Scientist: What surface of the target does this binder cover?

Colleague: It covers a patch of beta strands and adjoining loops on an OB domain-containing protein. Every structure and effect on binding here is computed rather than measured.

Scientist: The target sequence is: MEHARPRFIRDMREGEKVSVVGLVVSKSETGYVILDDGTGQATVLVPSDDVLRSIRPGEPIRVIGSVIGEGEIRSYLVQPMKGLDMELYREYMKLREKLKREKDDNQT

The starting nanobody, numbered sequentially along its chain, is: QVQLVESGGGLVQAGGSLRLSCAASGFTSEIIRMAWYRQAPGKEREWVAAILVVNDNTKYADSVKGRFTISRDNAKNTVYLQMNSLKPEDTAVYYCYVRAPDAYWGQGTQVTVSA

The predicted pose of the binder on its target:
């Protein structure tokens, strides 16, 4: 399996494999959820009815999948993240992106 | 048979406005998201704006924020793009896009902004 990159929703690009963490703000019986990570909302197509039934609105989840369009993910893995501190996770992600930018700048 | 029909493109002077429309018909599945993309000659297709049908949440590319407005008509499955303060760099073919759960694309409408 190719490595999924941790991403904020606003930063994900079509064609990437991503890991996104956010809150479920809407859930459709037809097989998708709307995920909000504080930077945007994404449509997430879930992989099965069993997975869909396990998802509760308002709780954090981690989604691993392919970005199939702007703000759109076809997921193949969904992990409940009950108890996750979303603000701490966002701080971690910001630091990770800052360190990556500093490495890229030093290499140019 | 799913159809996306764009209209409203044309030639306009810089600083002017156009309103694009896209009428969606023939869908038997839930329409989840409607969007506009554009492609200028020699460039890759780029996303411009999107609207989520469930809650009308909107999002815009940085290059058009504050100038373009996406909206939709709930009764007609029609999405609009109001384009104000047009610039020559907005010149492109504009494509309507629908996610339902498959992706559907319109044939495109030309927008040309003259200096």
């Amino acid at each position: 399996m190719e490595h999924a990159r941790p991403r904020f929703i606003r930063d994900m690009r079509e064609g990437e494999k991503v890991s996104v963490v956010g809150l479920v703000v809407s859930k459709s019986e037809t097989g998708y959820v709307i995920l909000d990570d504080g930077t945007g909302q994404a449509t997430v197509l879930v992989p099965s009815d069993d997975v869909l039934r396990s998802i509760r609105p308002g709780e954090p989840i981690r989604v691993i999948g392919s970005v199939i369009g702007e703000g759109e993910i076809r997921s193949y893995l969904v992990q409940p993240m009950k108890g996750l501190d979303m603000e701490l996770y966002r701080e971690y992600m910001k630091l990770r992106e800052k360190l990556k930018r500093e490495k890229d700048d030093n290499q140019t | 048979q799913v159809q996306l029909v764009e209209s409203g493109g044309g030639l306009v002077q810089a600083g002017g406005s156009l309103r694009l429309s896209c009428a969606a018909s023939g869908f038997t599945s839930e329409i989840i998201r409607m969007a506009w993309y554009r492609q200028a000659p020699g460039k890759e297709r780029e996303w411009v704006a999107a609207i989520l049908v469930v809650n009308d949440n909107t999002k815009y590319a940085d290059s058009v924020k504050g100038r373009f407005t996406i909206s939709r008509d709930n009764a007609k499955n029609t999405v609009y793009l109001q384009m104000n303060s047009l610039k020559p760099e907005d010149t492109a073919v504009y494509y309507c896009y629908v996610r339902a759960p498959d992706a559907y694309w319109g044939q495109g409408t030309q927008v040309t902004v003259s200096a």

How do they meet?

Colleague: The binder's CDR1 loop lies against target Tyr32 and its neighbours and reaches across to Glu72. CDR2 covers target Ile34 and Gln41, CDR3 meets target Ile68 and Glu72, and the binder's framework Trp47 rests against target Glu70. Each candidate is made from, and compared with, the incumbent, the best design so far.

Scientist: What do L52W and N55D do in CDR2?

Colleague: Predicted affinity falls sharply. Binder Leu52 sits against target Ile34, and binder Asn55 hydrogen-bonds to target Gln41. The candidate cannot be placed reliably, and either the bulk or the added charge could be responsible.

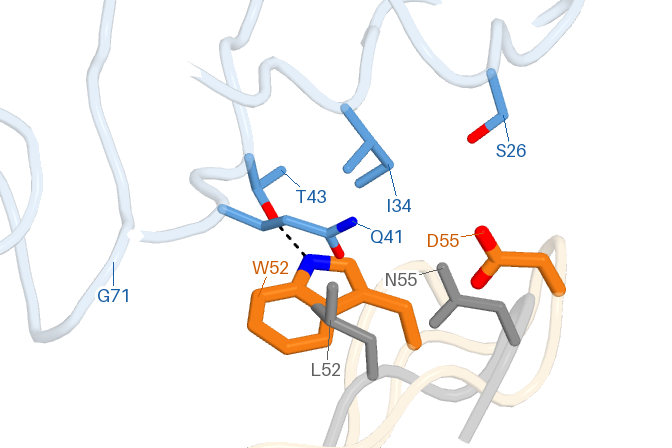
L52W and N55D near target Ile34 and Gln41, with old side chains gray, new ones orange and target residues blue. In every panel, a dashed line is a polar contact in that particular model; some don't hold up in repeat predictions, and the text doesn't count them.

Scientist: What about E30M with N57D?

Colleague: Predicted binding is greatly reduced, with no dependable binding arrangement. Methionine cannot reproduce binder Glu30's hydrogen bonds to target Ser28, Thr30 and Tyr32, though the new acid beside target Gln41 may also matter.

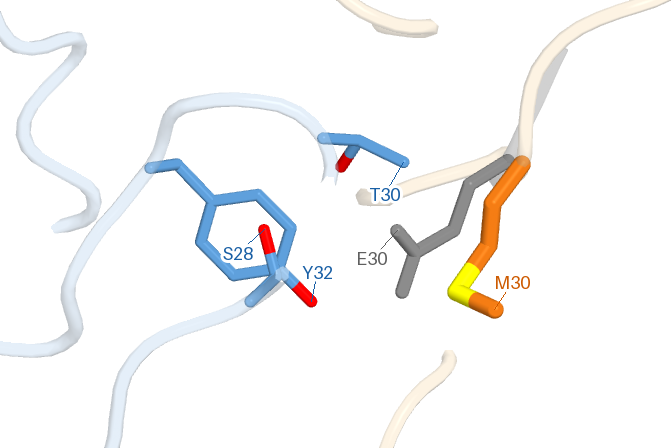
E30M beside target Ser28, Thr30 and Tyr32.

Scientist: And E30M with K59M?

Colleague: Predicted affinity falls steeply, and the placement is again uncertain. Besides Glu30's hydrogen bonds, the binder gives up Lys59's salt bridge to target Glu70, so neither change can be blamed alone.

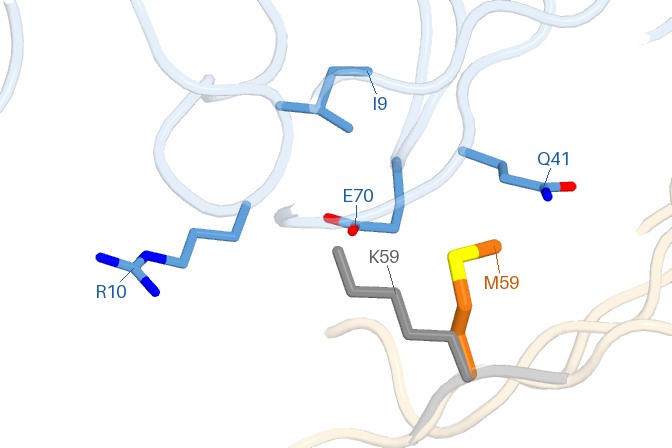
K59M laid onto the earlier pose, near target Gln41 and Glu70.

Scientist: How does V54L fare in CDR2?

Colleague: Predicted binding is improved, making this the incumbent. Valine only grazes target Ser26, Tyr32 and Ile34, whereas leucine settles against target Ser26, Lys27, Ser28 and Tyr32. Its extra carbon probably fills space that valine cannot reach. Binder Arg33 also gains a hydrogen bond to target Thr43, while binder Glu30 loses its bond to target Ser28.

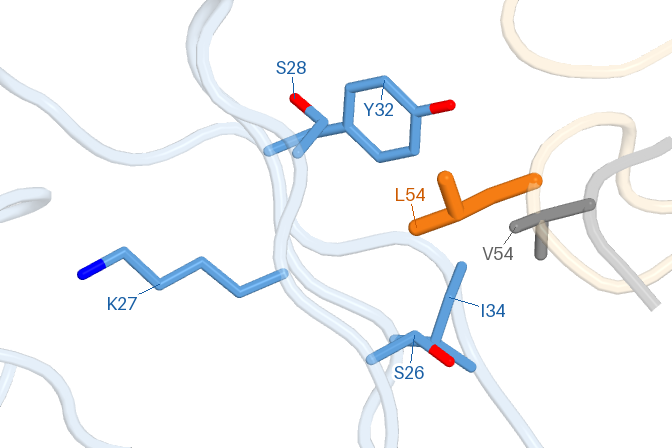
V54L among target Ser26, Lys27, Ser28, Tyr32 and Ile34.

Scientist: What happens with E30D in CDR1?

Colleague: Predicted binding is essentially unchanged, so the incumbent stays. The shorter acid keeps the hydrogen bond to target Thr30 but loses contact with target Tyr32, suggesting that this position need not reach the ring.

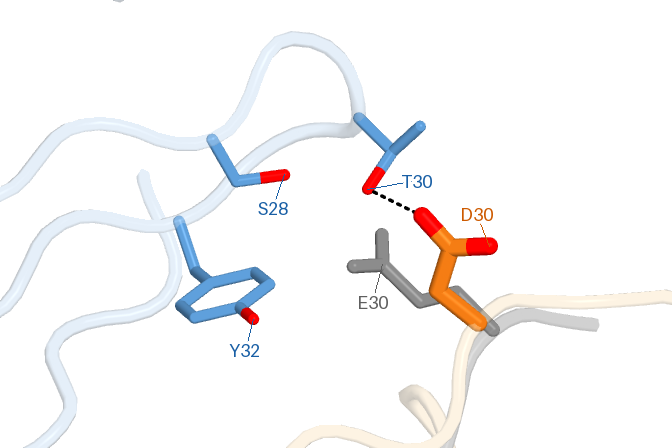
E30D near target Ser28, Thr30 and Tyr32.

Scientist: And N57S in CDR2?

Colleague: Predicted affinity holds about level, and the change is not kept. Serine gives up asparagine's contact with target Gln41, and CDR1 loses some contact with target Tyr32 and Thr43, apparently at little cost.

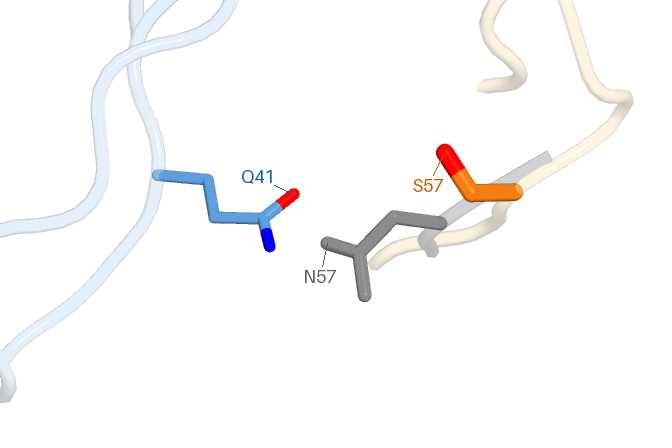
N57S beside target Gln41.

Scientist: What comes of R33I with P101I?

Colleague: Predicted binding is much reduced, leaving no trustworthy pose. Binder Arg33 hydrogen-bonds to target Thr43 and the backbone of Glu70 and Gly71, and pairs with target Glu72. Isoleucine offers no such polar chemistry. Binder Pro101 only brushes target Leu45 and Arg74, but replacing it could reshape CDR3.

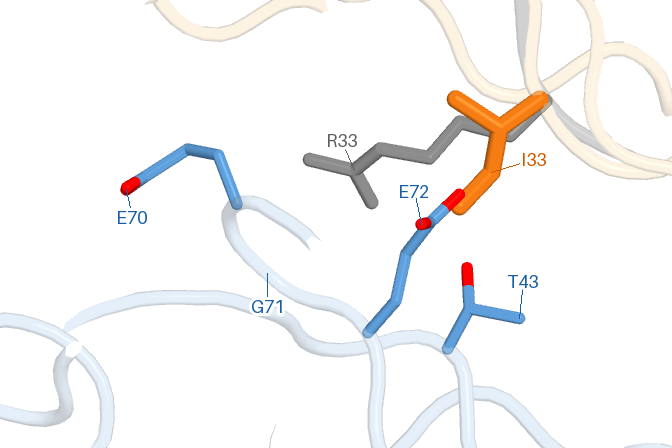
R33I laid onto the earlier pose, near target Thr43, Glu70, Gly71 and Glu72.

Scientist: How about L52I with Y97R?

Colleague: Predicted affinity rises, and both changes enter the incumbent. In CDR3, Tyr97's hydrogen bond to target Glu72 gives way to arginine's salt bridges with target Glu14 and Glu72 and a hydrogen bond to the target's Ile68 backbone. Binder Ile52 keeps the contact with target Ile34 and adds Thr43, although binder Arg33 loses its salt bridge and its bond to that threonine. A positive charge plausibly suits this acidic patch, but the two changes are not separated.

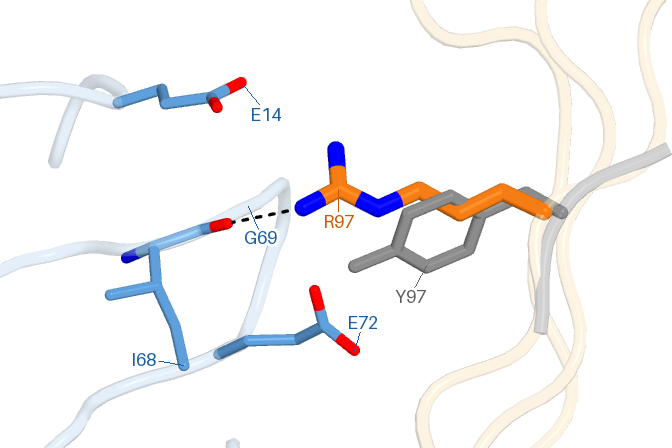
Y97R with target Glu14, Ile68, Gly69 and Glu72.

Scientist: What does D102N do in CDR3?

Colleague: It leaves predicted binding about unchanged and is not carried forward. Neither side chain touches the target consistently, which may be why the charge matters little.

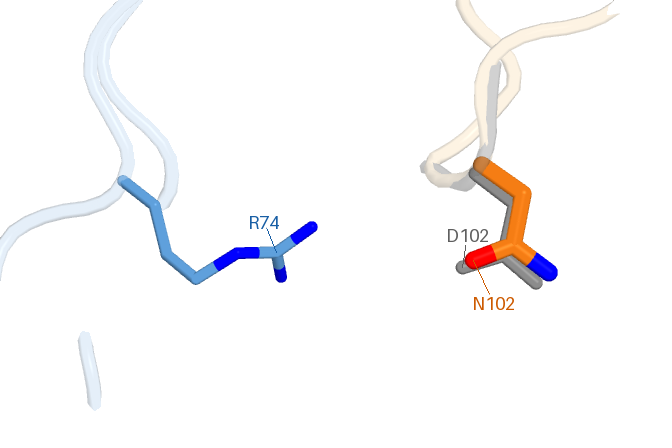
D102N and target Arg74.

Scientist: And R99Y, in the same loop?

Colleague: Predicted affinity falls sharply, and no reliable pose remains. Binder Arg99 lies against target Ile68, hydrogen-bonds to its backbone and forms a salt bridge with target Glu72. Those interactions seem to outweigh any repulsion from nearby target Arg74, and neutral tyrosine cannot supply the charge pairing.

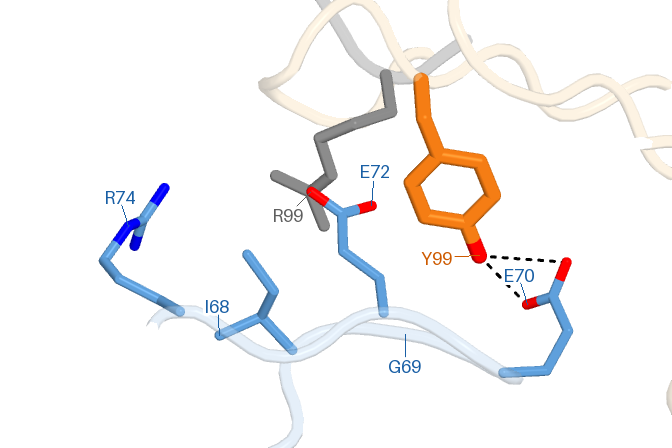
R99Y near target Ile68, Glu72 and Arg74.

Scientist: What follows from E30N with D102W?

Colleague: Predicted binding is strongly reduced. Binder Glu30 bonds to target Thr30 and leans on target Tyr32, while binder Asp102 has no stable partner. The new arrangement is too uncertain to distinguish the effects of lost charge and added bulk.

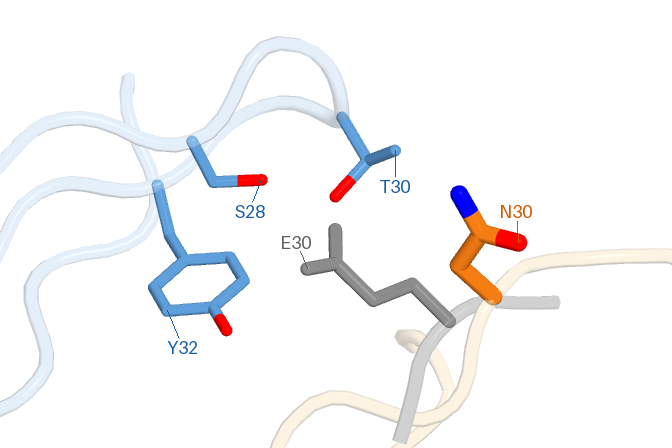
E30N beside target Ser28, Thr30 and Tyr32.

Scientist: How do L54M and N55Y fare?

Colleague: Predicted affinity falls a long way, without a dependable pose. Binder Leu54 covers target Tyr32 and Ile34, and binder Asn55 touches target Ile34 while bonding to Gln41. Tyrosine may be too large for that spot, though this pair cannot establish it.

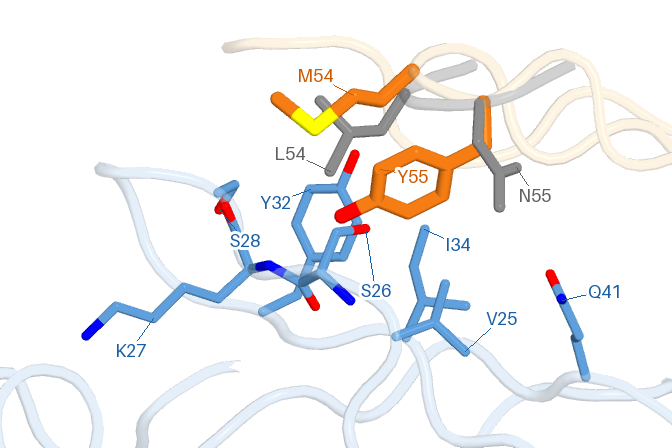
L54M and N55Y laid onto the earlier pose, near target Tyr32, Ile34 and Gln41.

Scientist: What about E30Q with P101N?

Colleague: Predicted binding is reduced. Binder Gln30 touches target Thr30 but loses the hydrogen bond and the contact with target Tyr32. Binder Asn101 bonds to target Arg74, which proline only skims, yet packing against target Ile34 and Thr43 thins elsewhere. The new hydrogen bonds apparently fail to repay those losses.

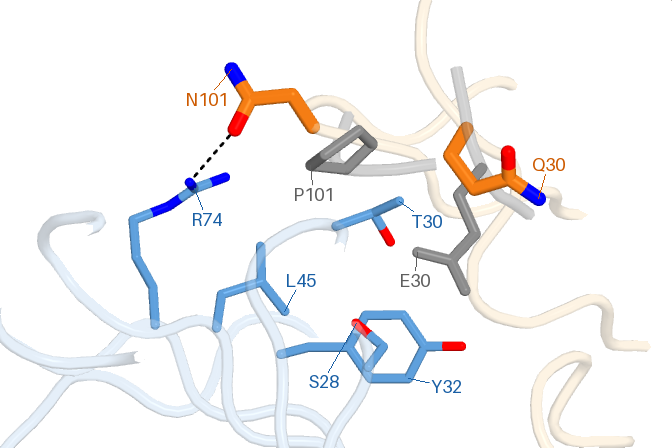
E30Q and P101N with target Thr30, Tyr32, Leu45 and Arg74.

Scientist: And I32F with R33H in CDR1?

Colleague: Predicted affinity falls steeply. Binder Phe32 keeps isoleucine's contacts with target Tyr32 and Thr43 and adds Leu45. Binder His33 still touches target Glu72 but lacks arginine's bonds to the target's Glu70 and Gly71 backbone, and binder Arg97 loses its backbone bond too. The larger ring or the lost polar contacts could explain it.

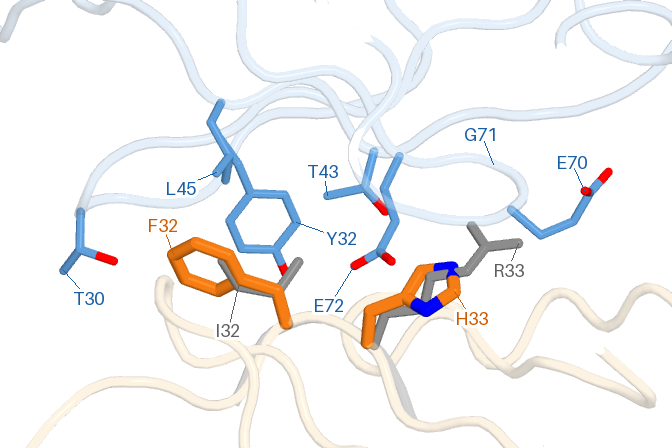
I32F and R33H near target Tyr32, Thr43, Leu45 and Glu72.

Scientist: What does N55R do alone?

Colleague: Predicted binding is greatly reduced. Asparagine's hydrogen bond to target Gln41 and contact with Ile34 disappear, and arginine scarcely reaches target Ser26. This site seems to prefer a compact, neutral polar side chain.

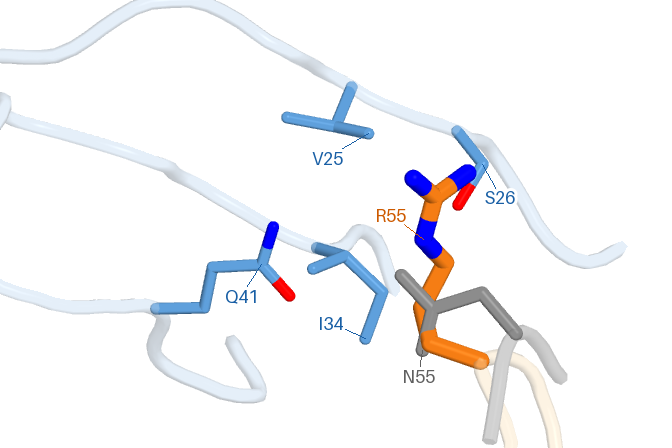
N55R among target Ser26, Ile34 and Gln41.

Scientist: And E30L alone?

Colleague: There is a large fall in predicted affinity. Leucine touches target Thr30 but cannot hydrogen-bond to it, and the contact with target Tyr32 goes. Since aspartate loses that ring contact harmlessly, the missing carboxylate is the likelier cause on this hydroxyl-rich surface.

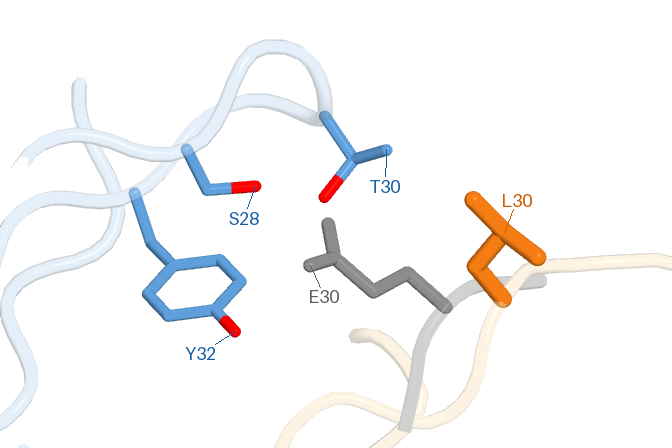
E30L near target Ser28, Thr30 and Tyr32.

Scientist: What happens with L54Y and R97S?

Colleague: Predicted binding is severely reduced, and the binder has no convincing placement. Serine cannot replace binder Arg97's salt bridges to target Glu14 and Glu72, while tyrosine may crowd leucine's place against target Tyr32 and Ile34. Either could account for the loss.

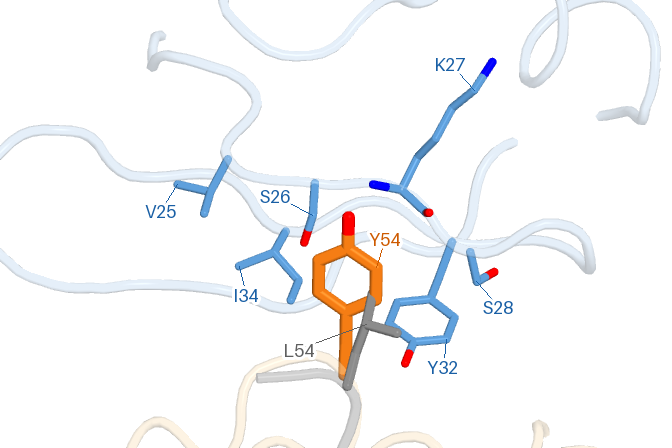
L54Y laid onto the earlier pose, near target Ser26, Tyr32 and Ile34.

Scientist: How about R33T with L54M?

Colleague: Predicted affinity rises, and this candidate becomes the incumbent. Binder Thr33 hydrogen-bonds to target Glu72 in place of arginine's bonds to the neighbouring backbone. Binder Met54 retains leucine's contacts with target Tyr32 and Ile34 and adds Ser28. Binder Glu30 regains its bond to that serine and binder Pro101 settles against target Leu45, although binder Asn55 and Arg97 lose their contacts with target Ile34 and Ile68, respectively. The pair may seat the loops better, but neither change earns the credit alone. It also points to N55Y as the likelier problem in the earlier pairing with L54M.

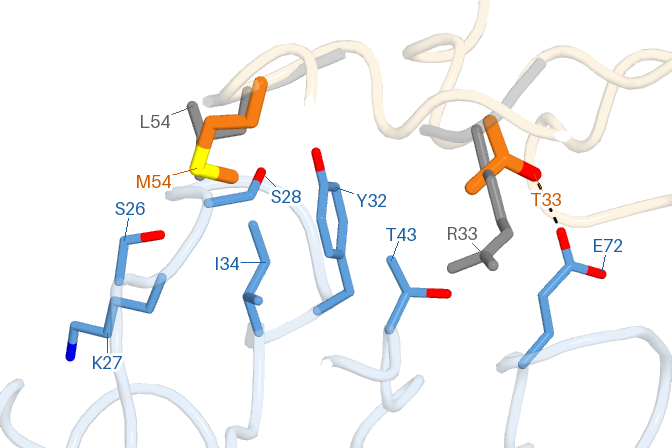
R33T and L54M with target Ser28, Tyr32, Ile34 and Glu72.

Scientist: What do E30S and P101R do?

Colleague: Predicted binding is reduced, so the incumbent stands. Binder Ser30 merely touches target Thr30, without glutamate's hydrogen bonds. Binder Arg101 trades proline's contact with target Leu45 for a backbone hydrogen bond to target Arg74, but brings like charges together. Both changes may contribute.

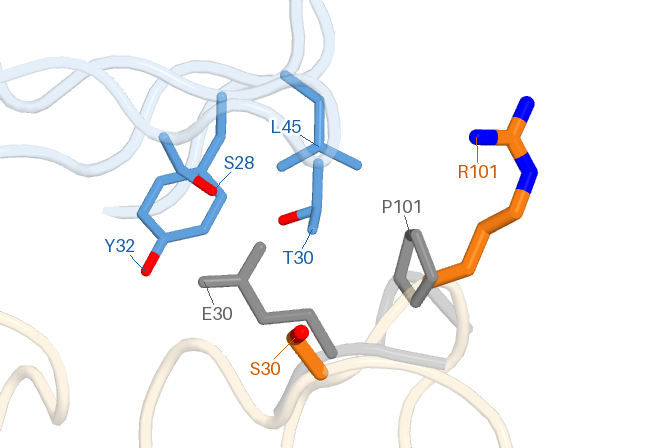
E30S and P101R with target Ser28, Thr30, Tyr32 and Leu45.

Scientist: Which design is best overall?

Colleague: The one carrying R33T, L52I, V54M and Y97R. Its predicted binding is greatly improved over the start, and its interface is modelled with confidence. Its sequence is: QVQLVESGGGLVQAGGSLRLSCAASGFTSEIITMAWYRQAPGKEREWVAAIIVMNDNTKYADSVKGRFTISRDNAKNTVYLQMNSLKPEDTAVYYCRVRAPDAYWGQGTQVTVSA

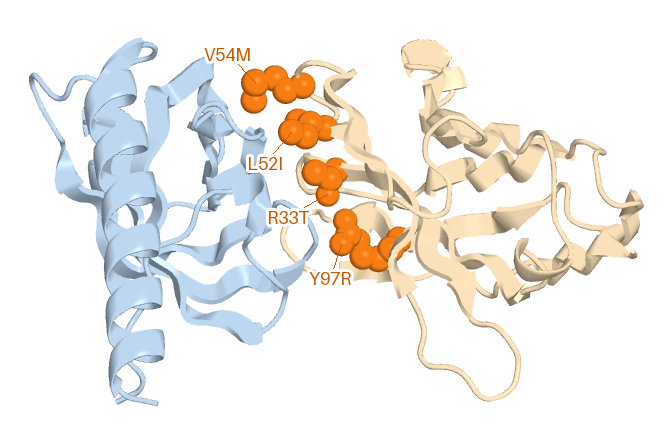
The whole final complex, with the target pale blue, the binder pale orange and side chains that differ from the start as orange spheres.

Scientist: So what does this target want from a binder?

Colleague: The predictions favor arginines at binder positions 97 and 99, facing target Glu72, with the clearest evidence for 99. Beside them, position 33 does well with threonine or arginine, each hydrogen-bonding to that region. Over target Tyr32, Ile34 and Thr43, they favor medium-sized hydrophobic side chains on the binder: isoleucine at 32 and 52, and methionine or leucine at 54. They also favor an acid at binder position 30 for target Thr30, and asparagine at 55 for target Gln41. Binder positions 57 and 102 tolerate the small neutral replacements tried.

They argue against removing the acid at 30, lengthening 55 to arginine or swapping the binder's Arg99 for tyrosine. Aromatic rings at binder positions 32, 52, 54 and 55 and replacements of its Pro101 also look unfavorable, though that evidence comes only from paired changes.